# Mutating an antibody Fv against a Micromonospora anti-sigma factor antagonist

Target, the anti-sigma factor antagonist: MSIGPFTVAEGRGRLVVTGEIDIATSGELASVLADLLDGAPPAALELDFGGVRFLDSSGILVLLRAQGRAADRGCRLTVADVQPTVRRVLEITGVLELLGLGTSAEAADDAPPIR

Starting Fv: VH: EVQLVESGGGLVQPGGSLRLSCAASGFDIRIFVSNWVRQAPGKGLEWVGEIWGHGILITTHYAESVKGRFTISRDDSKNSLYLQMNSLKTEDTAVYYCARGFPRIDSDGPYTDDLDPWGQGTTVTVSS VL: DIVMTQTPLSLSVTPGQPASISCKSSQSLLSSSGKTYLNWVLQKPGQSPQRLIYEVSNRASGVPDRFSGSGSGTDFTLKISRVEAEDVGVYYCMQSYGPPTFGQGTKLEIK

The two are predicted to dock like this:
Amino acid sequence: MSIGPFTVAEGRGRLVVTGEIDIATSGELASVLADLLDGAPPAALELDFGGVRFLDSSGILVLLRAQGRAADRGCRLTVADVQPTVRRVLEITGVLELLGLGTSAEAADDAPPIR
Amino acid sequence: EVQLVESGGGLVQPGGSLRLSCAASGFDIRIFVSNWVRQAPGKGLEWVGEIWGHGILITTHYAESVKGRFTISRDDSKNSLYLQMNSLKTEDTAVYYCARGFPRIDSDGPYTDDLDPWGQGTTVTVSS
Amino acid sequence: DIVMTQTPLSLSVTPGQPASISCKSSQSLLSSSGKTYLNWVLQKPGQSPQRLIYEVSNRASGVPDRFSGSGSGTDFTLKISRVEAEDVGVYYCMQSYGPPTFGQGTKLEIK
């Protein structure tokens, strides 16, 4: 698993994550997210999962903890570009909408109310 | 705004059971740590337990004084928290509060950072 | 369990005078991330508890600046620079380094 690059433009952050997120690697992801969110986080942080090919329960727990911390810090944390297998895992566990993944077909037209 | 409302308190005999409810509004209970805290008459605050997680990934932790007798659960579709209390003792007599916390990223557990908001409480009296 | 010890357990203060409450933990509350998980909670008469101070020294929204928290490691202090009648109640320190535990509380009264 590799993490980076992290870029910020116009108050929006993007963090690239690549590889497999499991019990052996999720701690590294947690440390990076903690540093970003406990520092001066952007108003929005998007996790680019385009290169993530595996995600298990340990990784999902990291994402949910980070979501709670982001909300505390005034940061909207979302996940984007998930591969089909990862999307199915997130769908089965019921966390798609929490992570900003409603359906790819409804993108831009009418964002569902978050509240 | 952001609110927690407890219900289900009442009078119960020692050895009995009671189920408390906590309805959350203004936030999604799934992304925060949900806590039960109690206060015996004339006494201080005692943390009872917490629940955090989502779907099949839910974890719970309990104070030693209630382990094996109390069970915390959530109904995410109702945005609600529950406390099932079994084998009640007179020392369980208290006002029971639910309280929202934020999970810590720097730990493996769903430990809260602080508690805000608190509900108004529901009273449980255990006596013969 | 992390034991939290408050002193004094009762405090009677003339309006306008300062007040100070000590809280000691049985172990350090400093995490590896550099955060210290010590909070203060106020319970006014007849009310539910409310957040006062989080992470040692950060005032919750709506808390007047006459309240301040300080400390590190195992030793913590809550100060009120000038006590007002609305400050009466019971003050609890609470650690959230692990599963939460509370001090026994300090009852603040106006003399």

The site is mostly helical. VH Arg30, Ile31, Trp52, His54 and Leu57 cover a largely nonpolar patch that includes target Leu61, Leu64, Val95 and Leu98, while CDR-H3 lies along target Arg65 to Asp72. Salt bridges join VH Asp113 to target Arg69, VL Lys35 to target Asp38, and VL Glu55 to target Arg73. Numbering is sequential along each chain.

All structures and effects here come from computational prediction and scoring, and none is confirmed by experiment.

## Round 1: VH I105L

The predicted effect of I105L is positive, and this variant becomes the current lead. Leucine touches target Ala34, Arg65, Ala66 and Arg69, just as isoleucine does. With the same partners, the likely difference is shape: branching farther from the backbone may fit better between these helices.

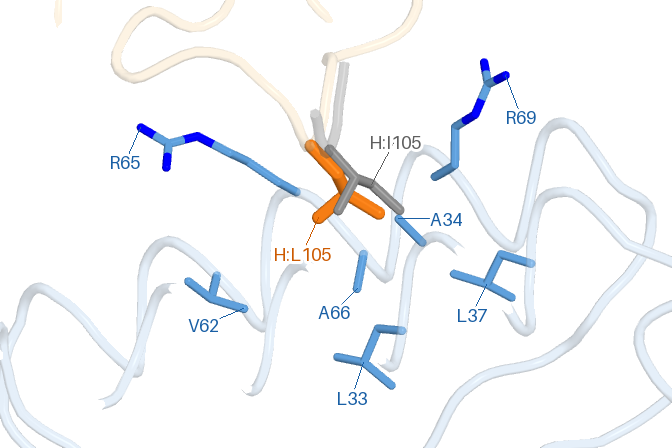
VH I105L near target Ala34, Arg65, Ala66 and Arg69, with the old side chain gray, the new one orange and target residues blue. Here and below, any dashes link polar atoms that lie close in one sampled model; only those that persist from model to model count as bonds in the text.

## Round 2: VH L57D

L57D brings a large predicted loss. Leucine rests against target Ile60 and Leu61, whereas the aspartate variant cannot be placed reliably on the target. A charge probably suits this nonpolar surface poorly, because it must shed water without gaining a partner.

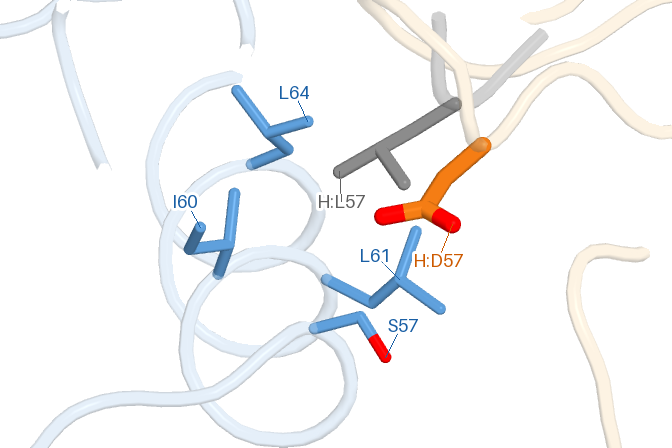
VH L57D, overlaid on the earlier design's pose, with target Ser57, Ile60, Leu61 and Leu64.

## Round 3: VH D28F

With D28F, predicted affinity is much lower. Aspartate only grazes target Leu98, and the phenylalanine variant has no dependable modelled binding position. So faint an original contact does not explain the loss.

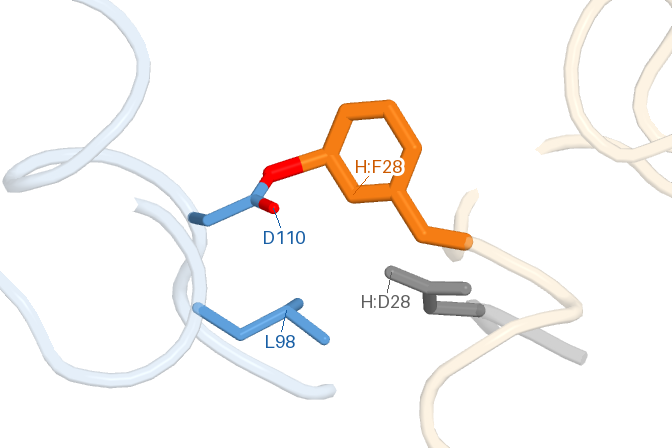
VH D28F with target Leu98 and Asp110.

## Round 4: VH W52L

W52L scores about level with the current lead and is not kept. Tryptophan spans target Leu61, Leu64 and Arg65, while leucine reaches only Arg65. Shifts elsewhere may compensate, including new backbone hydrogen bonds from VH Ile31 to target Gly68 and from VH Pro103 to target Arg69.

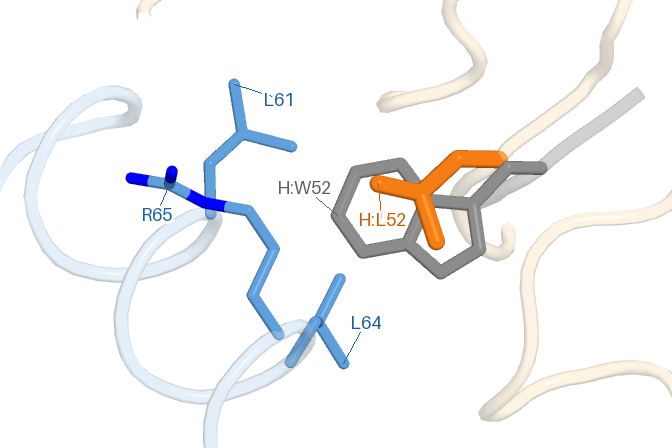
VH W52L with target Leu61, Leu64 and Arg65.

## Round 5: VH F102I

F102I yields a large predicted gain and joins I105L in the current lead. Both side chains lie against target Asp72, but the surroundings change. VH Asp28 now packs against target Leu98, VH Phe32 meets target Gly68, and VH Arg30 takes over from VH His54 in hydrogen bonding to the target Gly94 backbone. VH Leu57 leaves target Ile60. The smaller residue may let CDR-H1 settle closer to the target.

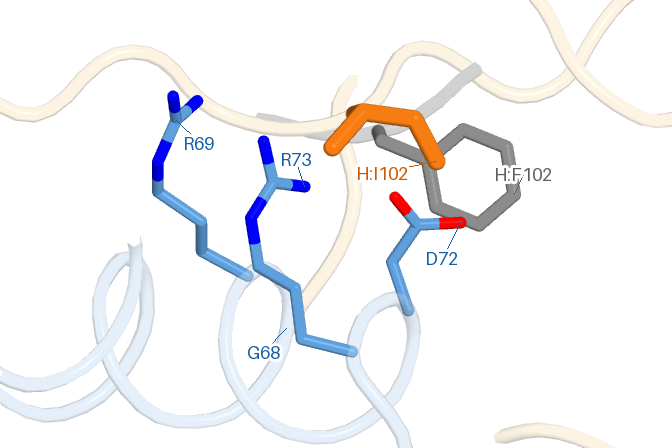
VH F102I with target Gly68, Arg69, Asp72 and Arg73.

## Round 6: VH F32Y

F32Y is inferior to the current lead by the score. Tyrosine still covers target Gly68, but VH His54 loses its packing against target Thr93. Glycine lets a ring approach a helix closely, and there may be little room for an added hydroxyl.

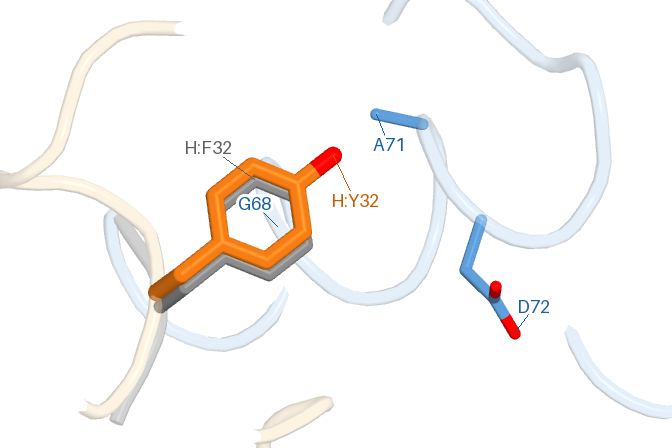
VH F32Y with target Gly68, Ala71 and Asp72.

## Round 7: VH F32L

The predicted effect of F32L is strongly negative. Leucine also touches target Gly68, yet VH Asp28 and His54 lose their packing against target Leu98 and Thr93, respectively, and VH Arg30 loses its bond to target Gly94. Together with F32Y, this suggests that a flat, unsubstituted ring seats CDR-H1 best.

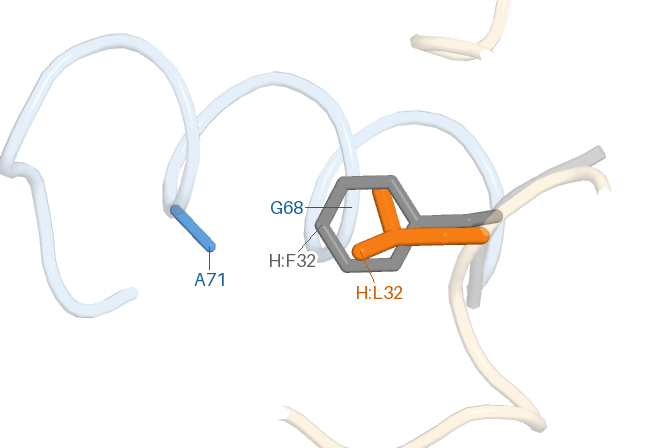
VH F32L with target Gly68 and Ala71.

## Round 8: VH W52F

W52F leaves predicted affinity about the same, so the current lead stands. The smaller ring keeps target Leu64 and Arg65 and gives up Leu61. As with leucine, a smaller hydrophobic side chain appears sufficient here.

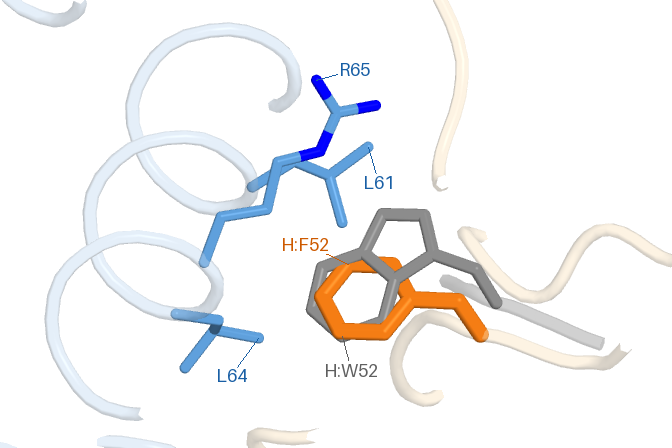
VH W52F with target Leu61, Leu64 and Arg65.

## Round 9: VH R104W

R104W is far inferior by the score. The backbone hydrogen bond to target Arg65 survives, but VH His54 stops packing against target Leu64 and Thr93. The cause may be indirect, with the bulky ring altering how CDR-H3 and its neighbours sit.

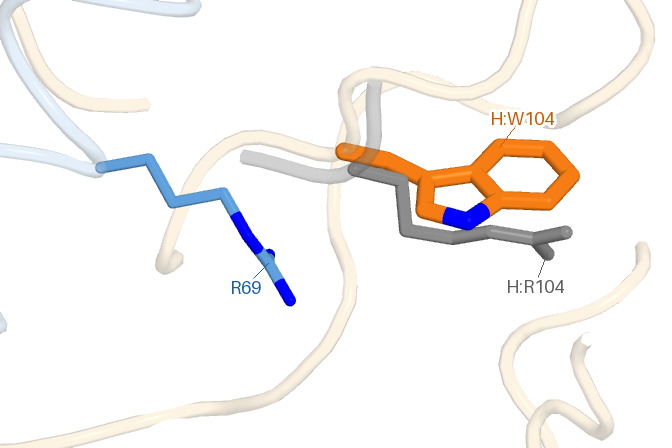
VH R104W with target Arg69.

## Round 10: VH Y111N

The predicted effect of Y111N is neutral, and tyrosine stays. Packing against target Arg65 gives way to a hydrogen bond with that residue, apparently an even trade. VH His54 loses its packing against target Thr93 here too, so that change alone is unlikely to explain the losses in other rounds.

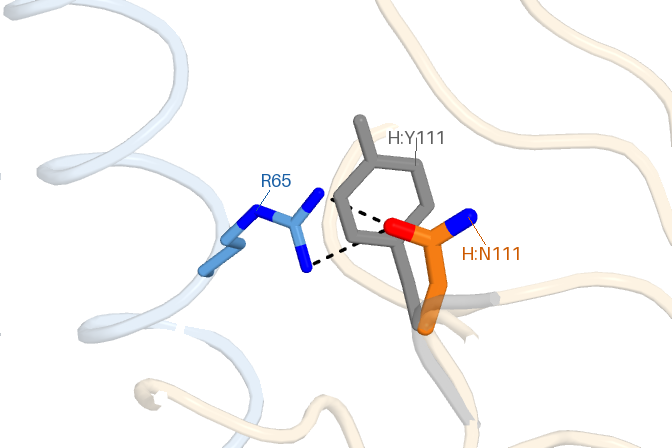
VH Y111N with target Arg65.

## Round 11: VH S107T

S107T produces no clear predicted gain or loss and is not carried forward. Serine just brushes target Arg65, while the threonine variant makes a backbone hydrogen bond to it. Such a bond may add little if it merely replaces one with water.

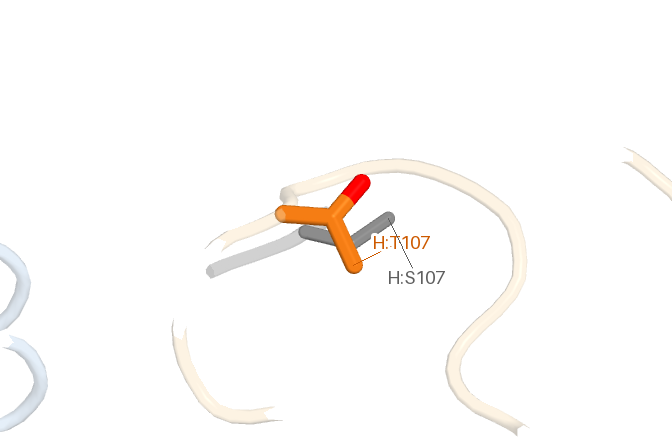
VH S107T, with no target residue near enough to be drawn.

## Round 12: VH H54F

By the score, H54F roughly matches the current lead, which keeps histidine. Both rings contact target Leu64, Thr93 and Val95. Phenylalanine gives up a hydrogen bond to the target Thr93 backbone and adds packing against Gly94, changes that plausibly cancel.

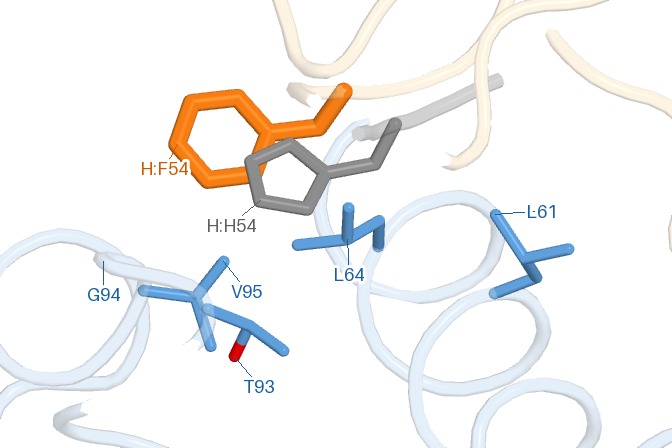
VH H54F with target Leu61, Leu64, Thr93, Gly94 and Val95.

## Round 13: VH R104F

Predicted affinity falls sharply with R104F. The backbone hydrogen bond to target Arg65 disappears, leaving only glancing contact with Arg65 and Arg69, and VH His54 no longer packs against target Thr93. Tryptophan keeps that bond and also fares poorly, so arginine's charge or flexibility may matter in a way the contacts do not show.

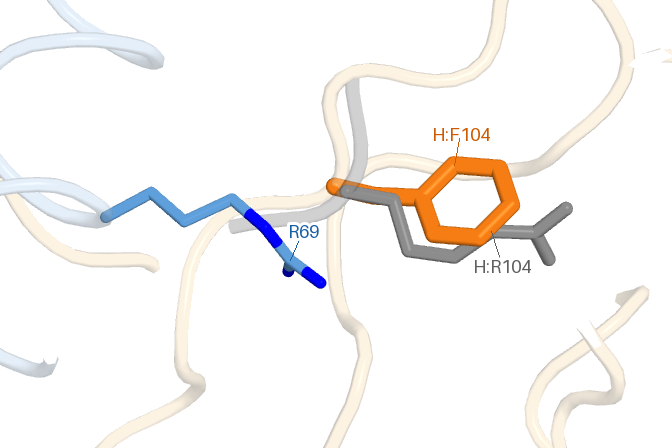
VH R104F with target Arg69.

## Round 14: VH R30N

R30N gives a predicted loss. Arginine bonds to the target Gly94 backbone and lies against Leu98, whereas asparagine scarcely reaches Leu98. VH Asp28 loses its packing against target Leu98, and VH His54 lets go of target Thr93. New contacts, such as VH Phe32 with target Ala71, apparently do not make up for the shorter reach.

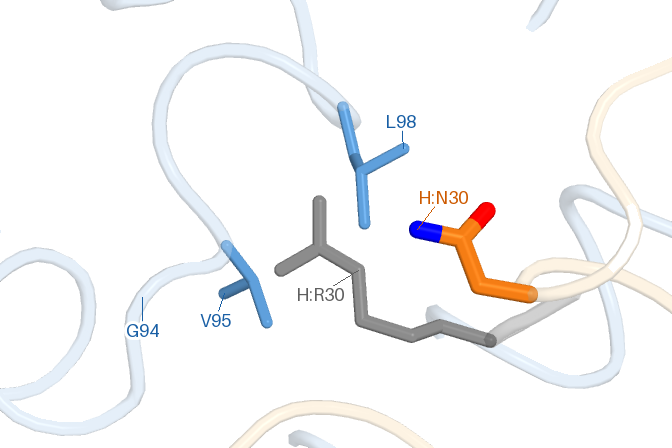
VH R30N with target Gly94, Val95 and Leu98.

## The resulting design

The best design carries VH I105L and F102I with VL unchanged. It is far superior to the starting Fv by the score, and its interface is predicted with confidence.

Final Fv: VH: EVQLVESGGGLVQPGGSLRLSCAASGFDIRIFVSNWVRQAPGKGLEWVGEIWGHGILITTHYAESVKGRFTISRDDSKNSLYLQMNSLKTEDTAVYYCARGIPRLDSDGPYTDDLDPWGQGTTVTVSS VL: DIVMTQTPLSLSVTPGQPASISCKSSQSLLSSSGKTYLNWVLQKPGQSPQRLIYEVSNRASGVPDRFSGSGSGTDFTLKISRVEAEDVGVYYCMQSYGPPTFGQGTKLEIK

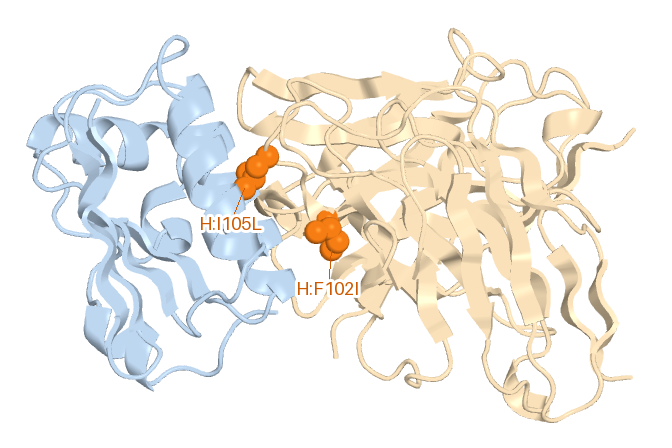
The whole final complex, with the target pale blue, the binder pale orange, and VH Ile102 and Leu105 as orange spheres.

## What this target wants from a binder

In CDR-H3, the predictions favor aliphatic side chains of the appropriate shape: VH Ile102 beside target Asp72, and VH Leu105 against target Leu33, Ala34, Arg65, Ala66 and Arg69. In CDR-H1, they favor the plain ring of VH Phe32 over target Gly68 and the long reach of VH Arg30 toward target Gly94 and Leu98.

On the nonpolar patch, they favor leucine over aspartate at VH 57. VH 52 tolerates tryptophan, phenylalanine or leucine, and VH 54 accepts histidine or phenylalanine. VH 107 and 111 also tolerate the mutations tried. VH Asp113 and VL Lys35, Arg51 and Glu55 form modelled salt bridges with the target's charged residues, although no round tests their value.

The predictions argue against aspartate at VH 57, phenylalanine at VH 28, asparagine at VH 30, tyrosine or leucine at VH 32, and large aromatic rings in place of VH Arg104. Light contact with the target does not mean a position is free to change.